Substitutions in a minibinder designed against a bacterial mRNA interferase

The target is a bacterial mRNA interferase with the sequence: MNVGDIYWVNLAPTLGDEIKKTRPVVILNGGHSKHLKLAIVVPVTTWNPNWEGNPFFVCLEPSVSNALQKKSAIDCYQLRSLSHQRFLEKLGQINSAELDAVKKAVALILDIDPEHCT

The starting design is a minibinder of 78 residues: SRRLELIRALADYAREAQKTKDYEGLVKDFVERYGVSEMALRLAEKGAREWEASGNPEYEARIRFLKALIEYLRRELN

This is the structural model for those sequences.
Amino acid sequence: MNVGDIYWVNLAPTLGDEIKKTRPVVILNGGHSKHLKLAIVVPVTTWNPNWEGNPFFVCLEPSVSNALQKKSAIDCYQLRSLSHQRFLEKLGQINSAELDAVKKAVALILDIDPEHCT
Amino acid sequence: SRRLELIRALADYAREAQKTKDYEGLVKDFVERYGVSEMALRLAEKGAREWEASGNPEYEARIRFLKALIEYLRRELN
């Protein structure tokens, strides 16, 4: 798992018949601890035109490298921690501009001042 | 749409190449199922460039599949 990778994940606690509950997620954390089997992610959802110009919904157009099937958005407000056991398959990755936009959005959501980070 | 179908197919075949490393077989199967088109060529070229630009070695087999397909498609479209 690398920062910017897109994975299919199972957000349901159970049953394979619930594959409709799978969603793409973007990985935001590096491999900082080998002992924690957790990933910090933001989910991908279908694009909503009402989000045009909203920096907390990062637009993703389908491409071979991201493997998305439709115009989508990264929902940066839905930042969460997921067990590695929920991860099914790597789809691809977002590009560097999209990743930078996500990082900026998450920093604002968390009220992080870059000048106080070391 | 035809473009989205090709995007999905190219991505799926590239992932399969990671598993099997059967680049030539996957190229033949892709062409048999999806045909030869300028659109498939341009999409494969874009995907290869983007994965190469990432510098991530995990995509090496995917890139190799796309390059083999690009070579085949260029010959057929020429």

All structures and changes in binding described here are computed predictions, not experimental observations.

The first mutant, G47P, scores below the starting design, which remains the incumbent. Gly47, in helix 3 of the binder, only grazes the target's Val64, and with proline there the complex can no longer be modelled with confidence. Proline lacks the amide hydrogen that a helix needs, so a distorted backbone is a likely cause.

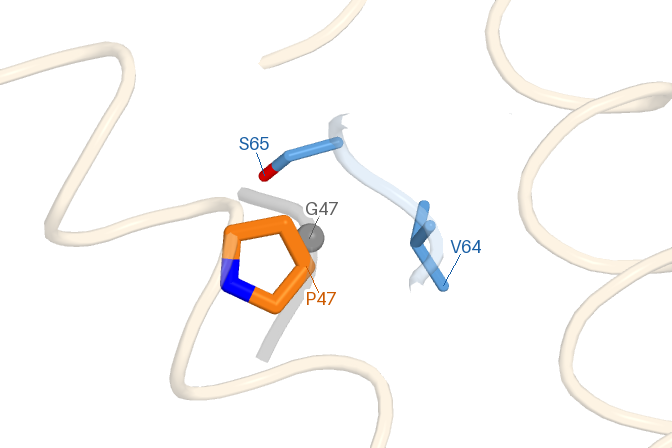
G47P near the target's Val64 and Ser65, with the old side chain in gray, the new one in orange and target residues in blue. Throughout, dashed lines are the polar contacts of just the one model drawn; only those that persist from model to model count as bonds in the text.

L66P, in helix 4, is also predicted to impair binding. The binder's Leu66 makes marginal contact with the target's Val64, and the mutant has no reliable placement. The substitution may both disturb the helix and remove useful hydrophobic packing.

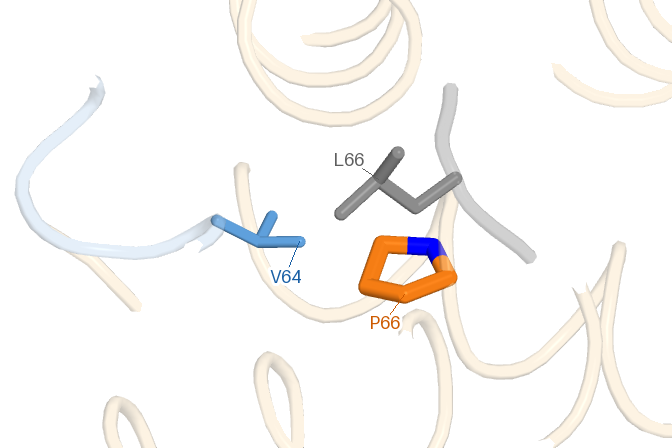
L66P beside the target's Val64.

With G47A, back in helix 3, the design scores level with the incumbent, and glycine is kept. The added methyl group rests against the target's Val64, which glycine scarcely reaches. Hydrogen bonds also appear from the binder's Glu50 backbone to target Gln93 and from binder Asn56 to target Asn2. A small side chain evidently fits, but the extra contacts bring no clear benefit.

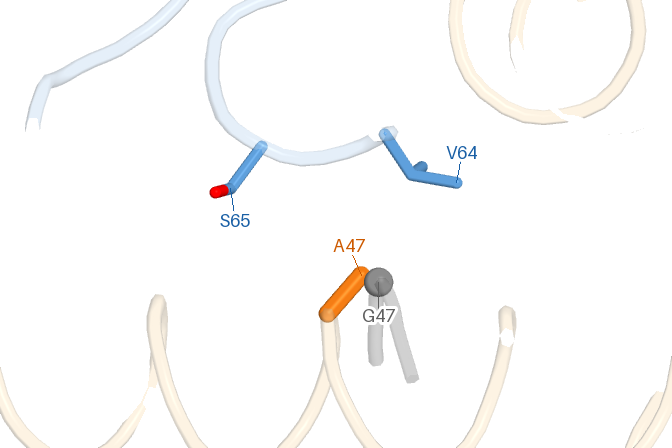
G47A with the target's Val64 and Ser65.

The helix 1 mutant D12S outperforms the starting design in silico and becomes the incumbent. Neither aspartate nor serine holds a lasting contact with the target. Elsewhere, binder Arg8 and Trp51 gain hydrogen bonds to the backbones of target Gln69 and Ser65, respectively, and the backbone of binder Glu50 bonds to target Gln93. The effect appears indirect; perhaps removing a negative charge one turn from Arg8 frees that arginine to engage the target.

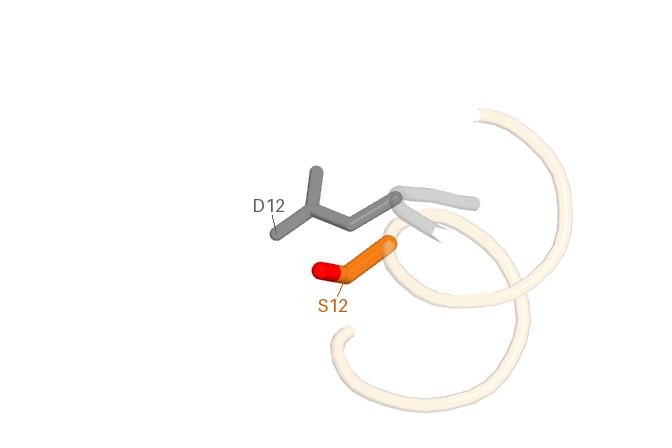
D12S, with no target residue near enough to be drawn.

L10F, made on this new background, scores far below it. Leu10 in the binder's helix 1 lies against the target's Val64, whereas the phenylalanine mutant yields no dependable bound structure. The contact is already a good aliphatic match, and a rigid aromatic ring probably needs more room than it offers.

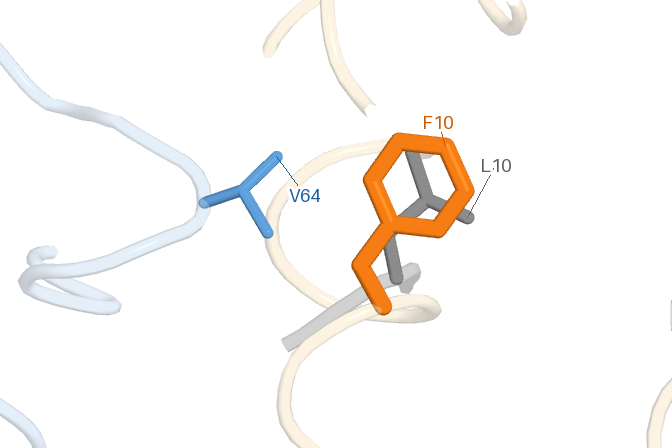
L10F next to the target's Val64.

W51L, in helix 3, is predicted to improve binding greatly and joins D12S in the incumbent. The tryptophan lies across target Val64, Ser65 and Gln93 and hydrogen-bonds to the Ser65 backbone; leucine keeps only the packing against Ser65. Binder Ala11 now reaches Val64, while binder Glu50 loses its packing against Ser65. These contacts do not readily explain so large a gain, although removing the bulky indole may let the binder settle more comfortably.

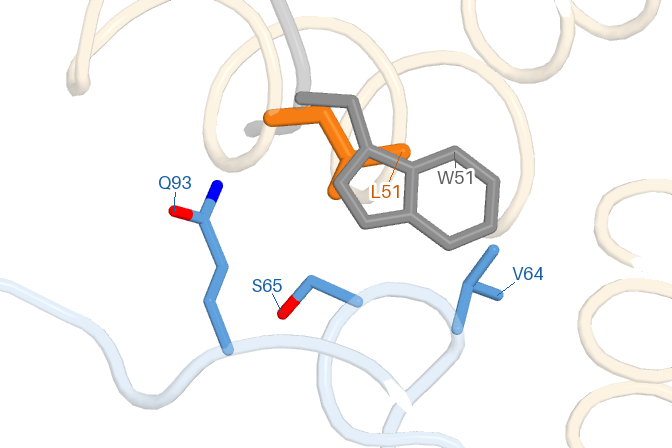
W51L among the target's Val64, Ser65 and Gln93.

At the same position, L51Y leaves predicted binding essentially unchanged, so leucine stays. Tyrosine retains the contact with target Ser65, extends to Gln93 and hydrogen-bonds to the backbone of Val64 and Ser65, and binder Glu50 again rests on Ser65. Since a single ring is tolerated, the drawback of tryptophan seems to be its size or shape rather than aromaticity.

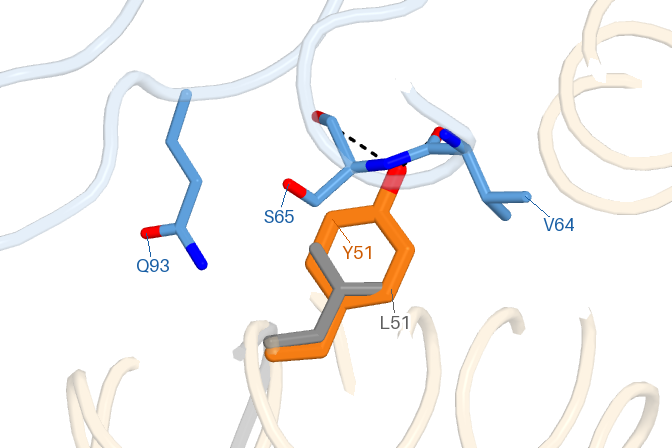
L51Y with the target's Val64, Ser65 and Gln93.

The loop substitution N56F scores on a par with the incumbent and is not adopted. The hydrogen bond from binder Asn56 to target Asn2 gives way to packing of the ring against that residue, and binder Glu58 forms its own hydrogen bond to Asn2. The exchanges seem to cancel.

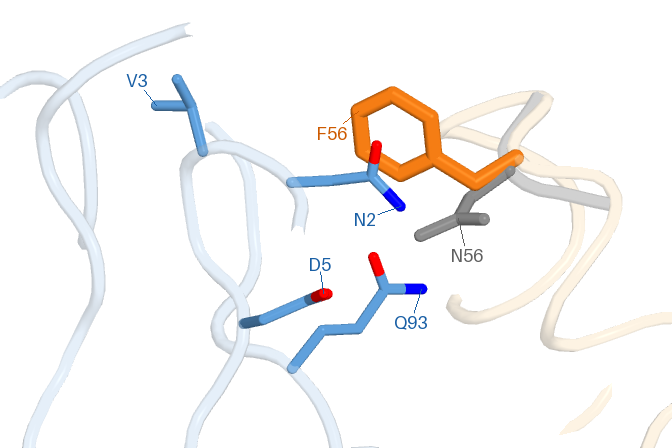
N56F near the target's Asn2, Val3, Asp5 and Gln93.

R8D, in helix 1, underperforms the incumbent in silico by a wide margin. The binder's Arg8 lies along the target's Gln69 and hydrogen-bonds to its backbone. Aspartate still bonds to Gln69 but provides no packing. A hydrogen bond alone is apparently insufficient, and the arginine's length, its positive charge or both may matter.

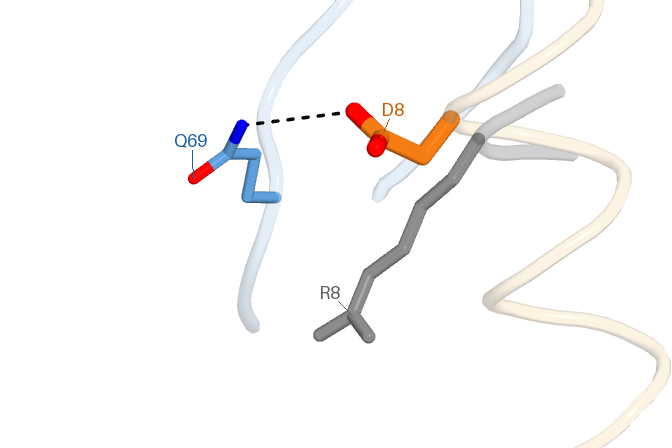
R8D beside the target's Gln69.

One turn earlier in that helix, L4V is predicted to impair binding severely. Binder Leu4 sits against the ring of target Pro62, while valine makes no consistent contact. Valine is also hydrophobic but is a carbon shorter, which points to lost reach; its weaker preference for helices may add to the cost.

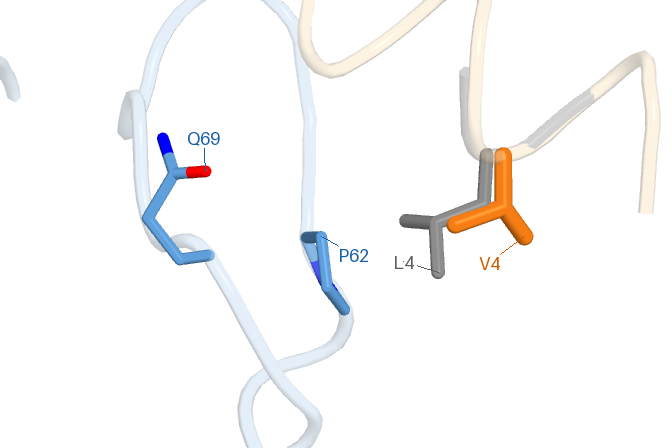
L4V with the target's Pro62 and Gln69.

The R15K mutant, also in helix 1, scores below the incumbent. Binder Arg15 forms a salt bridge with target Glu89 and leans on Leu91, whereas lysine merely brushes the target's Ala67, Glu89, Lys90 and Leu91. The charge is conserved, so the longer reach and broad guanidinium group of arginine are probably what secure the pairing.

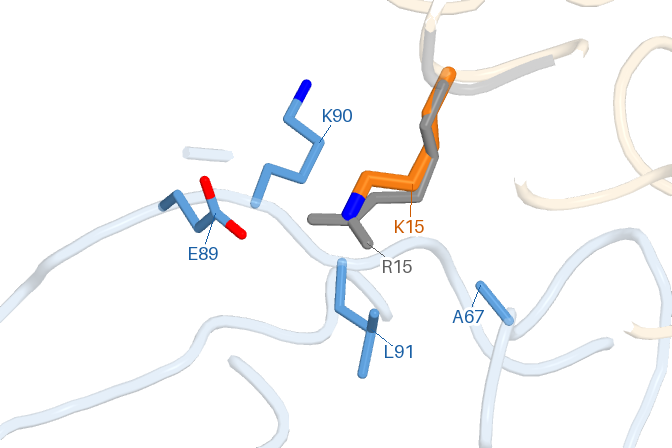
R15K facing the target's Ala67, Glu89, Lys90 and Leu91.

In the binder's loop, N56D scores above the incumbent and is carried forward with D12S and W51L. Residue 56 trades its hydrogen bond to target Asn2 for a salt bridge with target Lys90, though it also comes near the like charge of target Asp5. Binder Glu58 is relieved of its own close approach to Asp5, and binder Tyr59 moves a hydrogen bond from Asp5 to target Gln93. Binder Ser54 loses its bond to Gln93, while binder Glu50 regains packing against target Ser65. The salt bridge plausibly drives the gain, helped perhaps by these rearrangements.

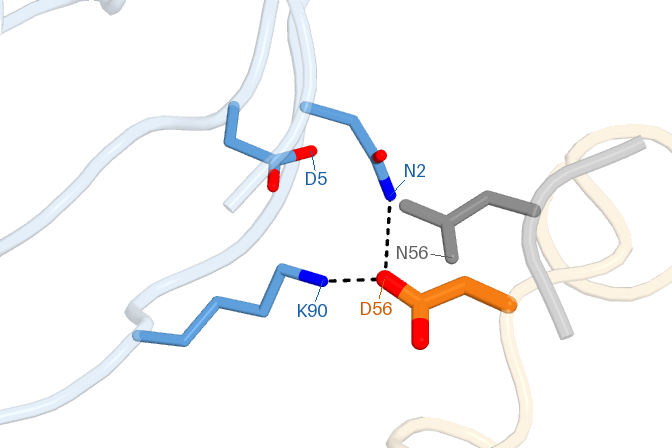
N56D with the target's Asn2, Asp5 and Lys90.

A11W, in helix 1, scores far below the updated incumbent. The methyl group of binder Ala11 fits against the target's Ala67, but with tryptophan the binding mode becomes uncertain. Contact between two alanines implies closely spaced backbones, which an indole would be likely to push apart.

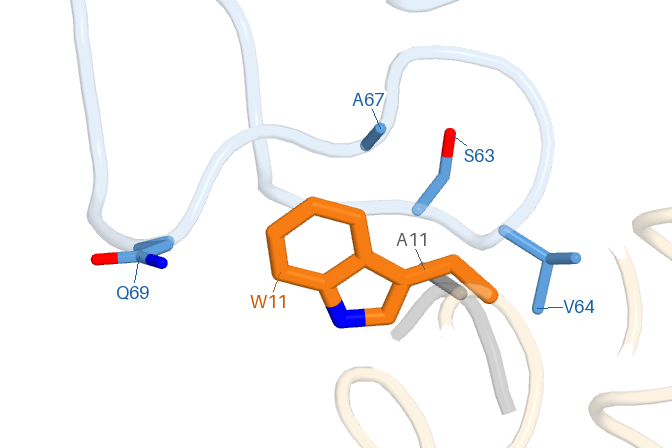
A11W near the target's Ser63, Val64, Ala67 and Gln69.

The helix 3 substitution G47L is likewise predicted to impair binding sharply. In place of glycine's glancing contact with target Val64, there is no trustworthy model of the complex. Given that alanine is tolerated here in the starting design, the space seems to admit a methyl group but not a large, branched side chain.

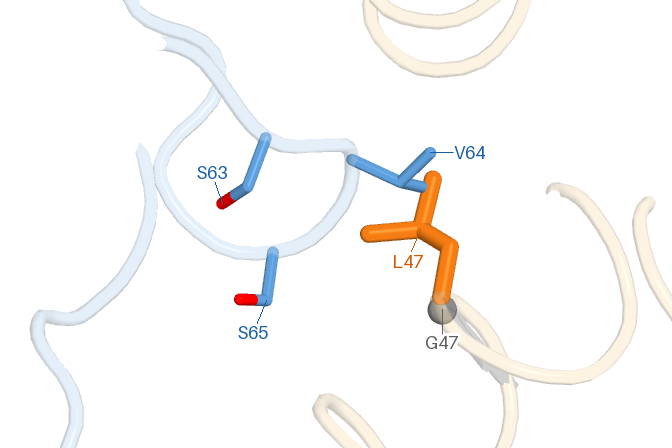
The G47L mutant laid onto the earlier design's pose, with the target's Ser63, Val64 and Ser65.

In helix 4, R62Y heavily underperforms the incumbent in silico. Binder Arg62 hydrogen-bonds to the backbone of Lys90 and Leu91 in a target strand, while tyrosine finds no stable partner. The losses extend to the binder's helix 1, where Ala11 leaves target Ala67 and Arg15 loses both target Glu89 and Leu91. Arginine is well suited to donating hydrogen bonds to backbone carbonyls, and here it may also hold the neighbouring interface in register.

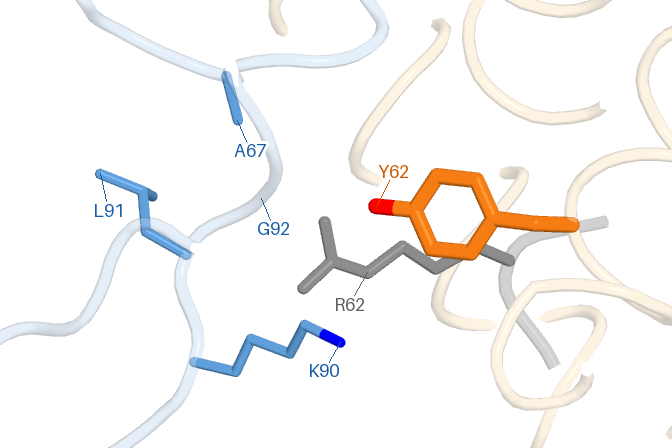
R62Y with the target's Ala67, Lys90, Leu91 and Gly92.

E50Q, in helix 3, scores far below the incumbent. Glutamine, like glutamate, lies against target Ser65 and hydrogen-bonds to it, but target Gln93 loses its bonds to the backbone of binder residue 50 and to binder Tyr59. These modest changes only partly explain the size of the drop. As the side chains are nearly identical in shape, the carboxylate itself may be important.

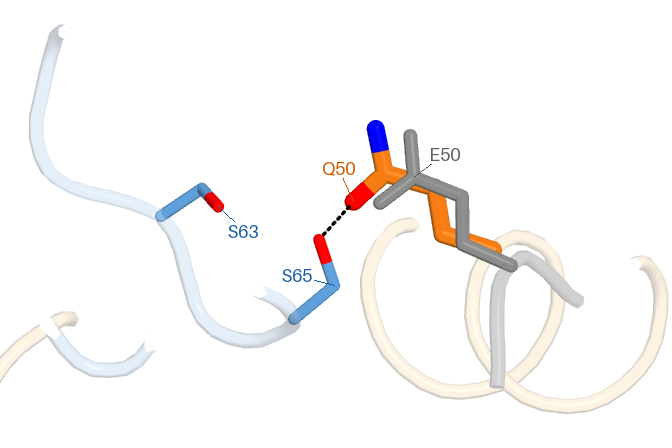
E50Q beside the target's Ser63 and Ser65.

Enlarging a helix 4 side chain through L66W is predicted to impair binding. Leucine in the incumbent and tryptophan in the mutant both rest against target Val64. Binder Leu51 gains contact with target Gln93, but the hydrogen bond from the binder's Glu50 backbone to Gln93 disappears. The extra bulk reaches no new target residue and may displace helix 3.

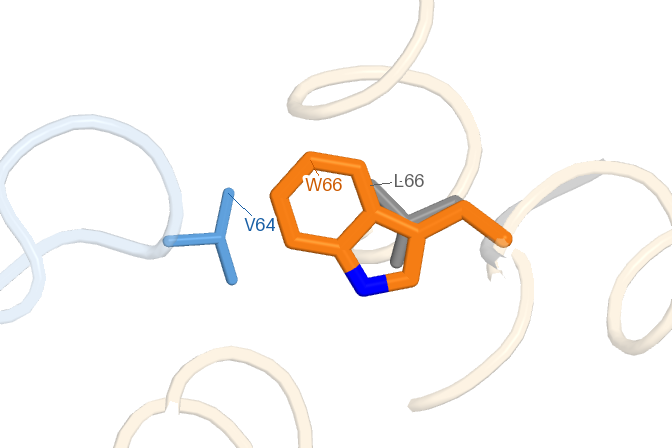
L66W next to the target's Val64.

I7F, in helix 1, underperforms the incumbent in silico, and the deficit is large. Binder Ile7 nestles against the target's Pro62 and Ser63, whereas the phenylalanine mutant cannot be placed with any assurance. As at binder position 10, an aromatic ring seems a poor fit for a space that an aliphatic side chain fills well.

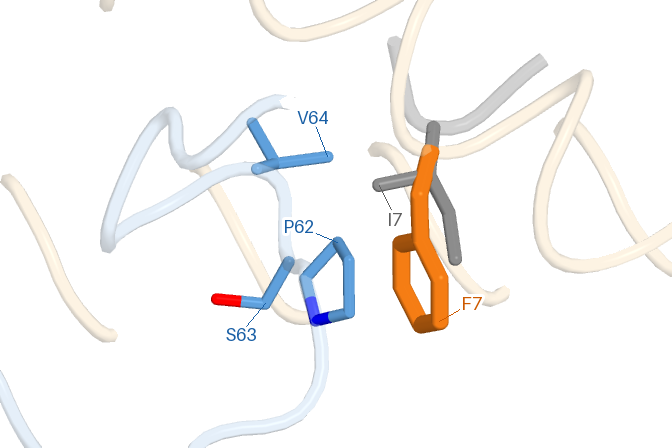
I7F with the target's Pro62, Ser63 and Val64.

The best design overall carries D12S, W51L and N56D, scores far above the starting design and has a confidently predicted interface. Its sequence is: SRRLELIRALASYAREAQKTKDYEGLVKDFVERYGVSEMALRLAEKGARELEASGDPEYEARIRFLKALIEYLRRELN

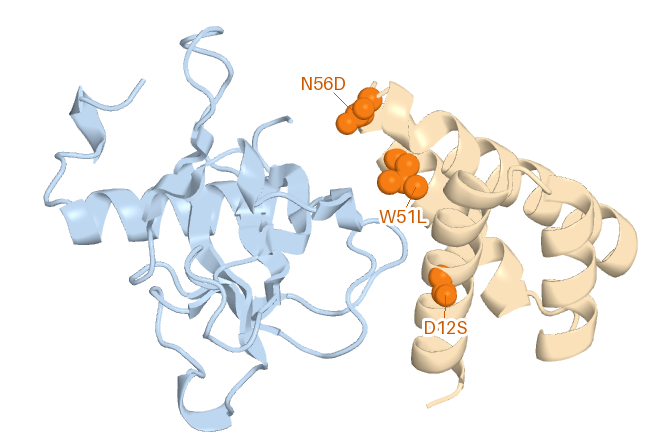
The whole final complex, with the target in pale blue, the binder in pale orange and the side chains introduced by D12S, W51L and N56D as orange spheres.

The predictions favor a binder that fits closely over the target's loop from Pro62 to Gln69. Leu4, Ile7, Leu10 and Ala11 of the binder's helix 1 supply aliphatic side chains of matching size, Leu66 adds contact with target Val64, and Arg8 both lies against and hydrogen-bonds to target Gln69. Around the target's Val64 and Ser65, the preferred binder residues are glycine or alanine at 47, glutamate rather than glutamine at 50, and leucine or tyrosine rather than tryptophan at 51.

Along the target's strand from Glu89 to Gln93, the predictions favor complementary charges and hydrogen bonds to the backbone. Binder Arg15 pairs with target Glu89, binder Asp56 and Glu58 pair with target Lys90, and binder Arg62 and Tyr59 bond to the strand's main chain, although the roles of Glu58 and Tyr59 rest on modelled contacts alone. Outside the contact surface, serine is preferred to aspartate at binder position 12. The binder substitutions that the predictions advise against are proline at 47 or 66, large side chains in place of those at 7, 10, 11, 47 or 66, shortening Leu4, neutralizing Glu50 and giving up the arginines at 8, 15 or 62.